A lysine on one of the target's helices was the landmark of this site, where the heavy and light chains of the starting antibody Fv converged. The target was a predicted transcriptional regulator from Anaerotignum lactatifermentans. Every structure and binding effect described here was computed, not measured.

Target sequence: MLASDSELKVLTYLWKCGSCKASHISKVFEEEIGWAPNTTYTIIRRAIKKGLITRSDPGFICTPNVKQEDLQASSINELRKNLFDNSPFQLVKSLISNNDFSDEEINELYSLIDKEKRSK

Starting design: VH: QVQLQESGPGLVKPSETLSLTCTVSGGSVSDDFWSWIRQPPGKGLEWIGYIFGAENAHYNPSLKSRVTISVDTAKNQFSLNLNSVTAADTAVYYCARARPKFISVFGITVIMDVWGQGTPVTVSS VL: DIVMTQSPLSLPVTPGEPASMSCRSSQSFLNYYGLYSFDWYLQKPGQSPQLLIYLVSKRASGVSDRFSGSGSGTNFTLKISRVEAEDVGVYYCMQEYKNTLTFGPGTKVDIK

Co-folded model of the target and the binder:
């Protein structure tokens, strides 16, 4: 199951801040991104239903059920499956073709490719 | 306007526990991250750790085995305990507000935008 | 473990002239979102540190537009377009990566 953009915002907060009350999440999101409290609670309950967040009572304490890296892997796999014929090469080709990389990032990519060639 | 004030003993004996408190005024200790930073005499800044709420603490790996940061919501304070001190722990200790900021749709960073005045602590026999 | 270094460690300046200092990390700390959590702090003599720049280039509230930050990868720069006497102090860079904060050793700025 993938997280929506809204659910990712809540998970991102929880990964940074740890488990916290839904009321604290609602206050922060109203102040920082302008979500009305009802919107924030709707997103939290949706994430709970998907199994992305665990609710603990008393206090409506939210705990992330997924690690950031695991959700990244699931999202990349779903993107590859749906848009790139389940081809890691086509995904990487698209990213390289459509992005600006800094000189340092390009040099790092070359180093990774050289390592992979040498280990074959 | 948030203001921070450190308090605690200025002198601690080796092997004992250093205990400091930061009093938060003009805001709630429940609303932000709260950080401790120290500065040995004539040296640079060293981050000790920060805490959000009562239970979500992160510490400098070099100090993690000896340090605890805690929150007292009733007194609107947060505290530092550093165990088994040596002369190397002599420093000015600062508390700071470490506020999370959204930097993109999915990005969060933490900035230390309000600092206490600092309290000198000497570890000596 | 990320190590931060700063250059120069001592920077004598003349009021009215520009100044520049750099900070280097031992490895990239690019976060998941493609951004650097990288700040500059100033500690004036006898004072607590104060935030100058966050996220590489964003000035904190009340900070003069004489200060500008830039950088990417492992190299970051702070510039003062025209030094004033009040700019004296020690400038620390700081990075955050995976809930661990690391300060550089500082660049001490003094009037010649």

Numbering is sequential along each chain. In the starting model, that lysine, target Lys16, formed a salt bridge with light Glu96, hydrogen-bonded to light Asn99 and lay against heavy Ile108. Next door, target Cys17 met heavy Phe33, Phe52 and Asn56. Each trial made one substitution in the parent, meaning the best design up to that point.

Valine in place of heavy Phe52, in CDR-H2, left computed binding about the same. The phenylalanine had covered target Cys17 and Cys20, whereas valine reached only Cys17. Elsewhere, the backbone of heavy Ser30 gained a hydrogen bond to target His24, and heavy Phe33 met target Tyr13, which may have offset the loss. The parent was kept.

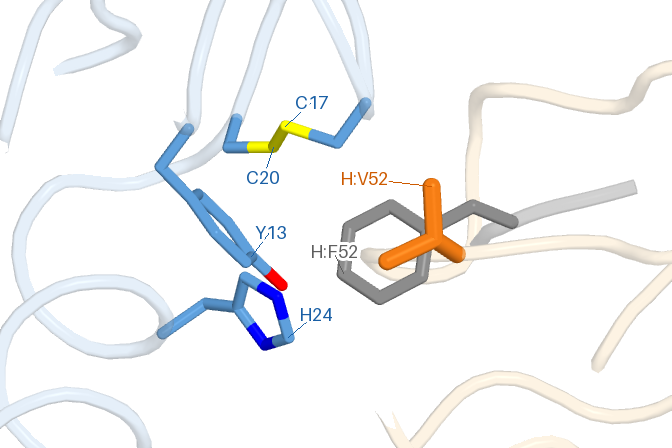
Valine in place of heavy Phe52, with the old side chain gray, the new one orange, and target Tyr13, Cys17, Cys20 and His24 blue. Dashes in these pictures mark polar contacts in a single prediction; the text goes by what most predictions agree on, which may be fewer bonds.

Leucine in place of heavy Val110, in CDR-H3, was predicted to stabilize the complex. Valine had only grazed target Lys16, but the longer leucine rested against it, while heavy Ile108 gave up its own contact there. Heavy Phe102 also reached target Lys9. A lysine carries its charge on a hydrocarbon stem, and leucine probably covered that stem better. This design became the parent.

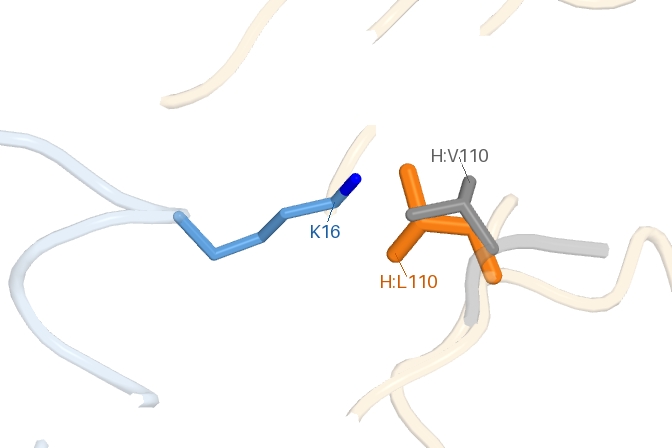
Leucine in place of heavy Val110, beside target Lys16.

Glycine in place of heavy Arg99, in CDR-H3, was computed to be unfavorable. The arginine had formed a salt bridge with target Glu31, and glycine made no lasting contact. Losing the charge pair was the likeliest cause, although glycine may also have loosened the loop.

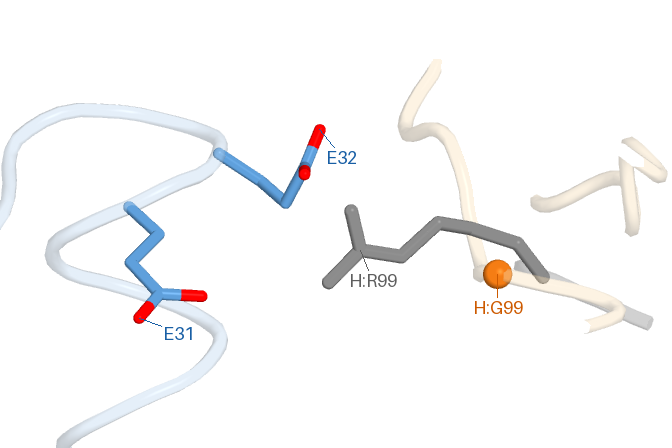
Glycine in place of heavy Arg99, with target Glu31 and Glu32.

With tyrosine in place of heavy Ser30, in CDR-H1, computed binding went down. Serine had just brushed target His24. The much larger ring found no steady partner, and heavy Phe102 slipped off target Lys9. These small changes did not clearly explain the result.

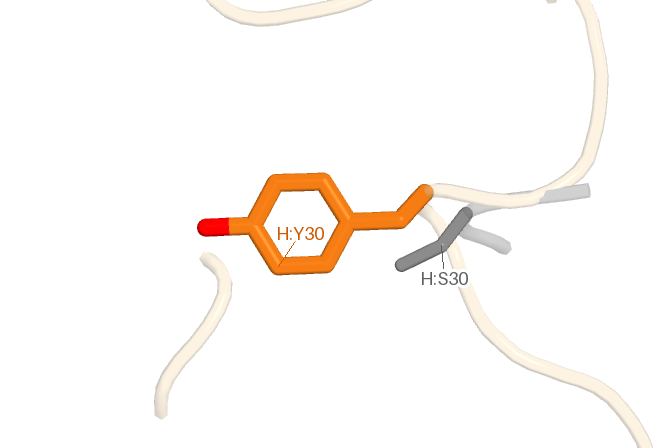
Tyrosine in place of heavy Ser30, with no target residue close enough to draw.

Leucine in place of heavy Phe33, also in CDR-H1, was predicted to destabilize the complex. In the parent, the ring spanned target Tyr13, Lys16 and Cys17, of which leucine retained only Cys17. Heavy Asn56 shifted its hydrogen bonding from the backbone of target Lys16 and Cys17 to that of Ser19. The broad aromatic face seemed both to cover this patch and to keep the neighboring loop in register.

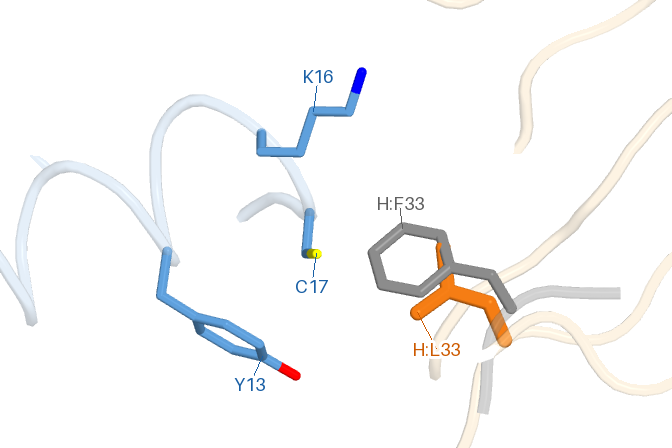
Leucine in place of heavy Phe33, with target Tyr13, Lys16 and Cys17.

Tryptophan in place of heavy Phe52 was computed to be strongly unfavorable. Phenylalanine had lain across target Cys17, Cys20 and His24 in the parent, but the variant could not be placed with confidence. The larger indole may have been too bulky, though no reliable contacts were available to confirm it.

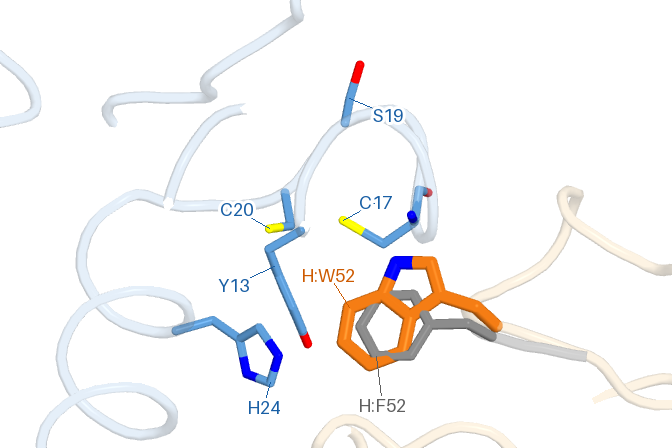
Tryptophan in place of heavy Phe52, with target residues including Cys17, Cys20 and His24.

With glutamine in place of light Lys98, in CDR-L3, computed binding went up. Neither residue touched the target consistently, so the effect of removing this positive charge was presumably indirect. Heavy Lys101 settled against target Glu32, and heavy Val105 gained contact with target Leu8 and a hydrogen bond from its backbone to target Thr12. Meanwhile, light Tyr32 left target Gln72, and light Tyr33 lost its hydrogen bond to target Thr12. The pattern suggested a closer seating of CDR-H3 at some cost to CDR-L1. The glutamine was carried forward.

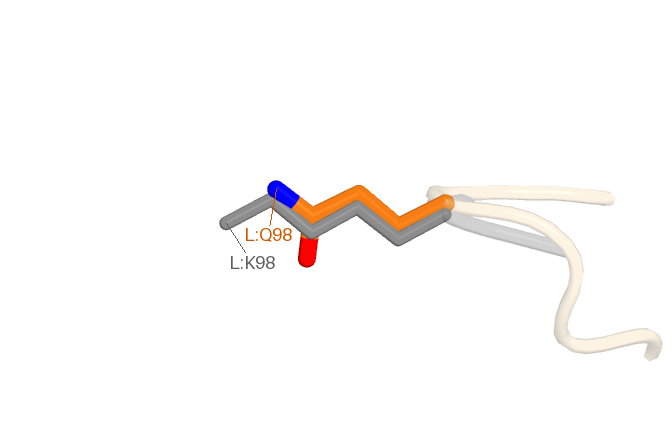
Glutamine in place of light Lys98, with no target residue near enough to show.

Methionine in place of heavy Phe52 was predicted to destabilize the complex. It stayed on target His24 but lost Cys17 and Cys20, and the packing of heavy Lys101 on target Glu32 and heavy Val105 on target Leu8 disappeared. Since valine had been tolerated in the starting design, aromaticity was probably less important than holding a firm nonpolar shape against target Cys17.

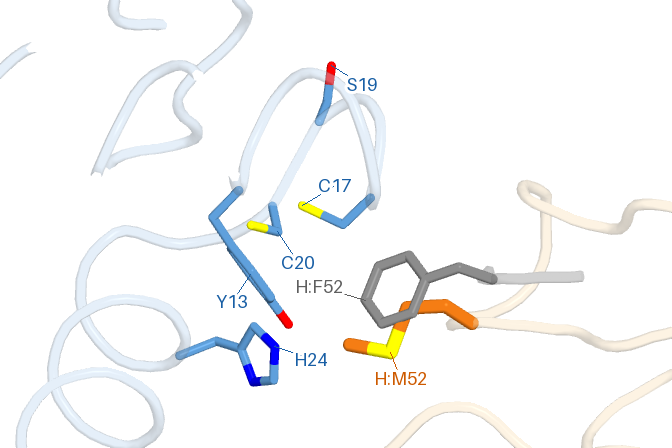
Methionine in place of heavy Phe52, with target residues including Cys17, Cys20 and His24.

Leucine in place of heavy Phe102, in CDR-H3, was computed to be unfavorable. The ring had nestled among target Lys9, Phe29, Glu32 and Ile33, while leucine touched only Phe29. Heavy Val105 also lost its hold on target Leu8 and Thr12. Leucine was apparently too small to bridge these helices, and a new hydrogen bond from heavy Tyr50 to target Lys16 did not make up the difference.

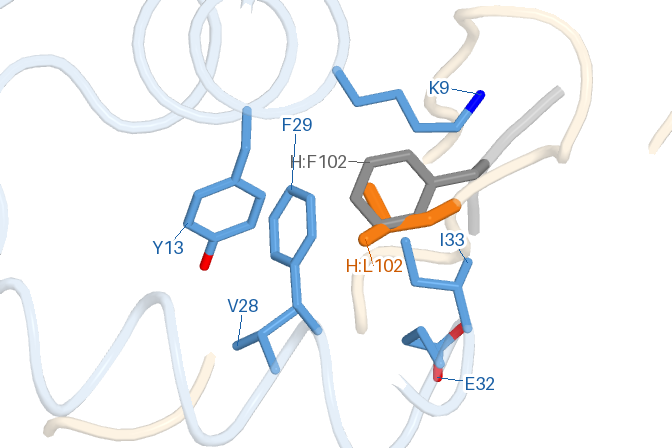
Leucine in place of heavy Phe102, with target residues including Lys9, Phe29, Glu32 and Ile33.

With alanine in place of heavy Phe52, computed binding went down sharply. Alanine kept target Cys17 but lost Cys20 and His24, and heavy Val105 again came away from target Leu8 and Thr12. New light-chain hydrogen bonds to target Gln72 and Glu104 did not compensate. Valine had also touched only target Cys17, so that contact could not explain the gap between them; a lone methyl group may simply have filled too little space.

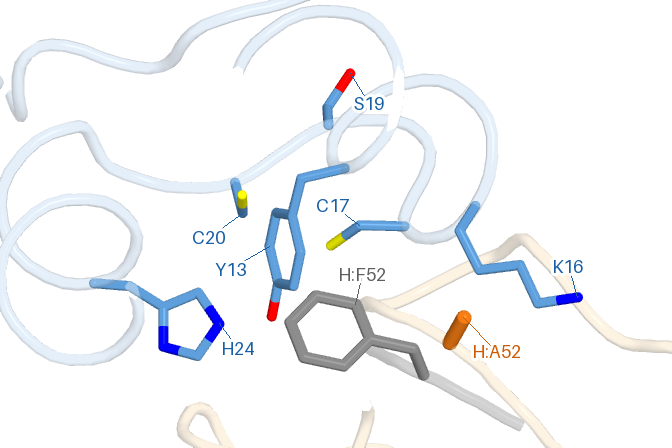
Alanine in place of heavy Phe52, with target residues including Cys17, Cys20 and His24.

Tryptophan in place of heavy Asn56, in CDR-H2, was predicted to destabilize the complex greatly. Asparagine had hydrogen-bonded to the backbone of target Lys16 and Cys17, where the helix ends. Tryptophan kept the bond to Lys16 and leaned on target Cys17 and Gly18, but lost the bond to Cys17. Added surface seemed a poor replacement for the fit of a small amide.

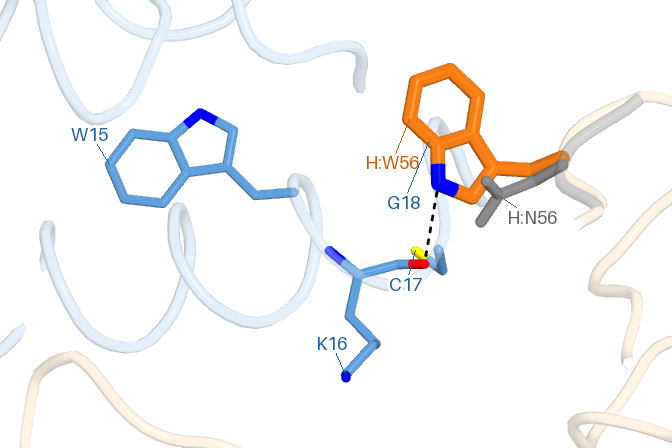
Tryptophan in place of heavy Asn56, with target Trp15, Lys16, Cys17 and Gly18.

Aspartate in place of heavy Asn56 was computed to be highly unfavorable. It still touched target Cys17, but the hydrogen bonds to the backbone vanished. Aspartate has nearly the shape of asparagine but lacks its hydrogen-bond donor, and its negative charge probably sat badly beside the carbonyl oxygens exposed at the end of the helix.

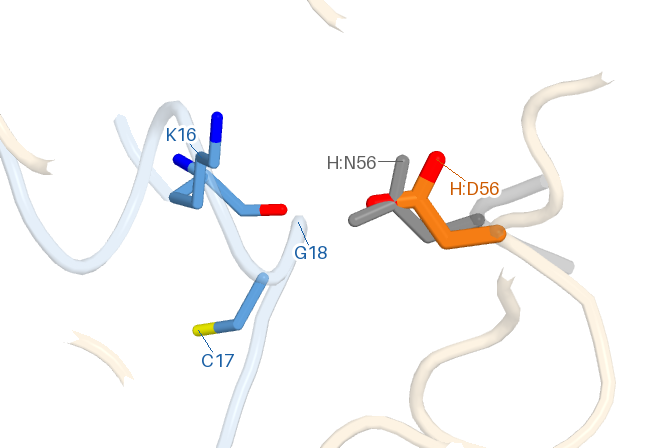
Aspartate in place of heavy Asn56, with target Lys16, Cys17 and Gly18.

With arginine in place of heavy Ile108, in CDR-H3, computed binding went down steeply. Isoleucine had rested on target Thr12 and Tyr13, and the variant yielded no trustworthy binding geometry. A long, positive side chain plausibly suited neither this close packing nor the nearby target lysines.

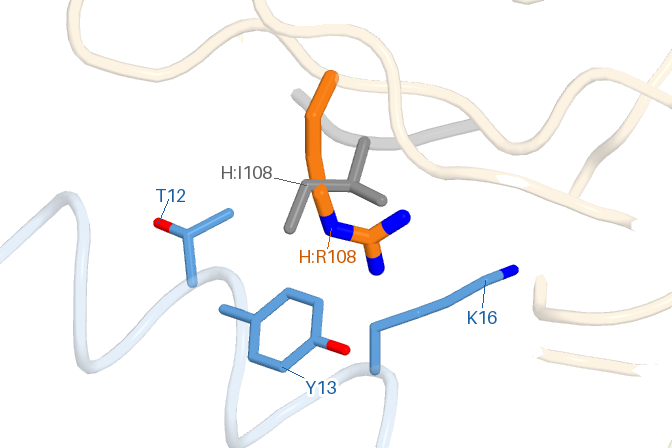
Arginine in place of heavy Ile108, with target Thr12, Tyr13 and Lys16.

Asparagine in place of heavy Lys101, in CDR-H3, was predicted to destabilize the complex. Lysine had lain along target Glu32 and paired with its charge, whereas the shorter, neutral asparagine made no steady contact. Heavy Arg99 picked up a salt bridge to target Glu32, apparently without replacing all that the lysine had supplied.

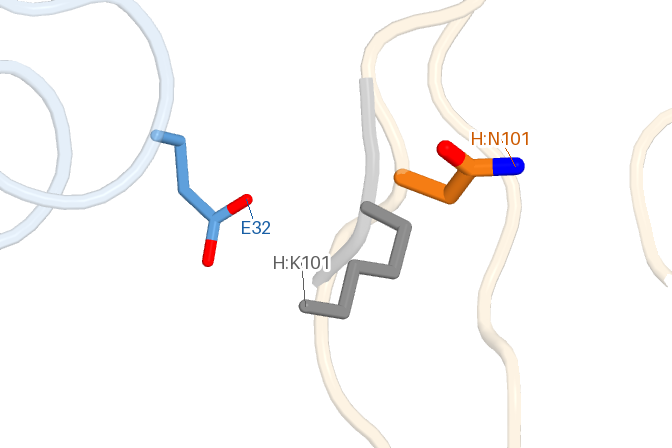
Asparagine in place of heavy Lys101, with target Glu32.

Tryptophan in place of heavy Phe106, in CDR-H3, was computed to be favorable. Phenylalanine had touched only target Leu8. Tryptophan kept that contact, extended to target Trp15, Gln68, Leu71 and Gln72, and hydrogen-bonded through its backbone to Gln68. Heavy Phe102 also gained contact with target Thr12. The wider indole seemed to fill a surface between helices that the smaller ring had left open. This design became the parent.

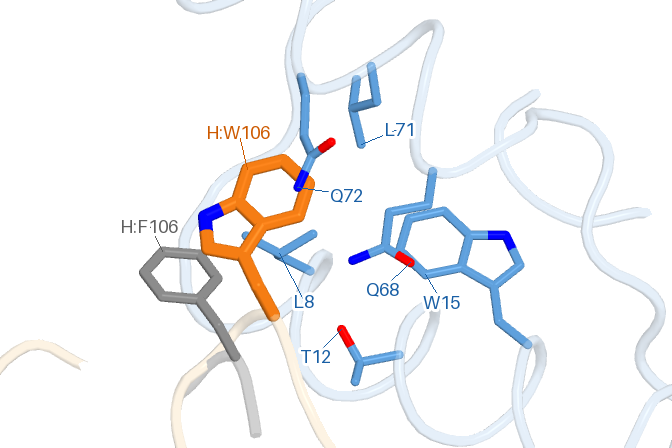
Tryptophan in place of heavy Phe106, with target Leu8, Thr12, Trp15, Gln68, Leu71 and Gln72.

Phenylalanine in place of light Tyr36, in CDR-L1, was computed to be roughly neutral. Neither ring engaged the target steadily, so the hydroxyl probably contributed little. The substitution was not retained.

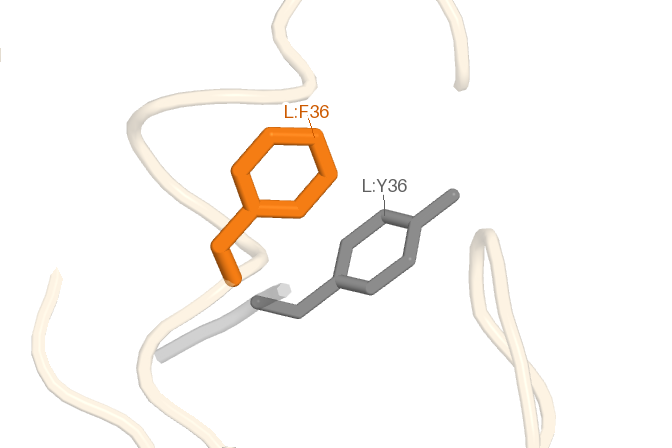
Phenylalanine in place of light Tyr36, with no target residue close enough to draw.

The best design combined heavy Leu110, light Gln98 and heavy Trp106. Its predicted binding was far better than that of the starting design, and its interface was modelled with moderate confidence.

Final design: VH: QVQLQESGPGLVKPSETLSLTCTVSGGSVSDDFWSWIRQPPGKGLEWIGYIFGAENAHYNPSLKSRVTISVDTAKNQFSLNLNSVTAADTAVYYCARARPKFISVWGITLIMDVWGQGTPVTVSS VL: DIVMTQSPLSLPVTPGEPASMSCRSSQSFLNYYGLYSFDWYLQKPGQSPQLLIYLVSKRASGVSDRFSGSGSGTNFTLKISRVEAEDVGVYYCMQEYQNTLTFGPGTKVDIK

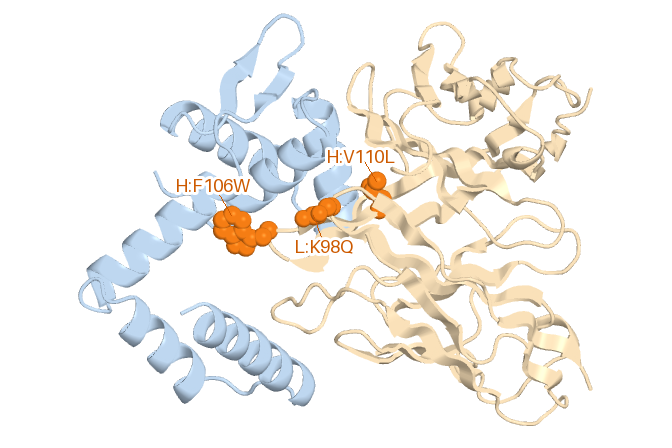
The whole final complex, with the target pale blue, the binder pale orange and the side chains that differ from the start as orange spheres.

Overall, the predictions favored an interface carried mainly by the heavy chain. Broad aromatic side chains suited heavy positions 33, 102 and 106: phenylalanine over target Tyr13 and Cys17, phenylalanine against target Phe29 and Ile33, and tryptophan between target Leu8, Trp15 and Leu71. Target Lys16 was best served by nonpolar heavy Ile108 and Leu110, alongside its polar partners, light Glu96 and Asn99, which were never varied. The end of that helix favored a small hydrogen-bond donor, heavy Asn56, while target Glu31 and Glu32 favored the positive charges of heavy Arg99 and Lys101. Glutamine was preferred to lysine at light position 98, probably indirectly.

Heavy position 52 suited phenylalanine, with valine comparable in the starting design, but not alanine, methionine or tryptophan. The predictions also argued against shrinking heavy Phe33 or Phe102 to leucine, removing either positive charge facing the glutamates, or placing tyrosine at heavy position 30. They weighed especially heavily against aspartate or tryptophan at heavy position 56 and arginine at heavy position 108.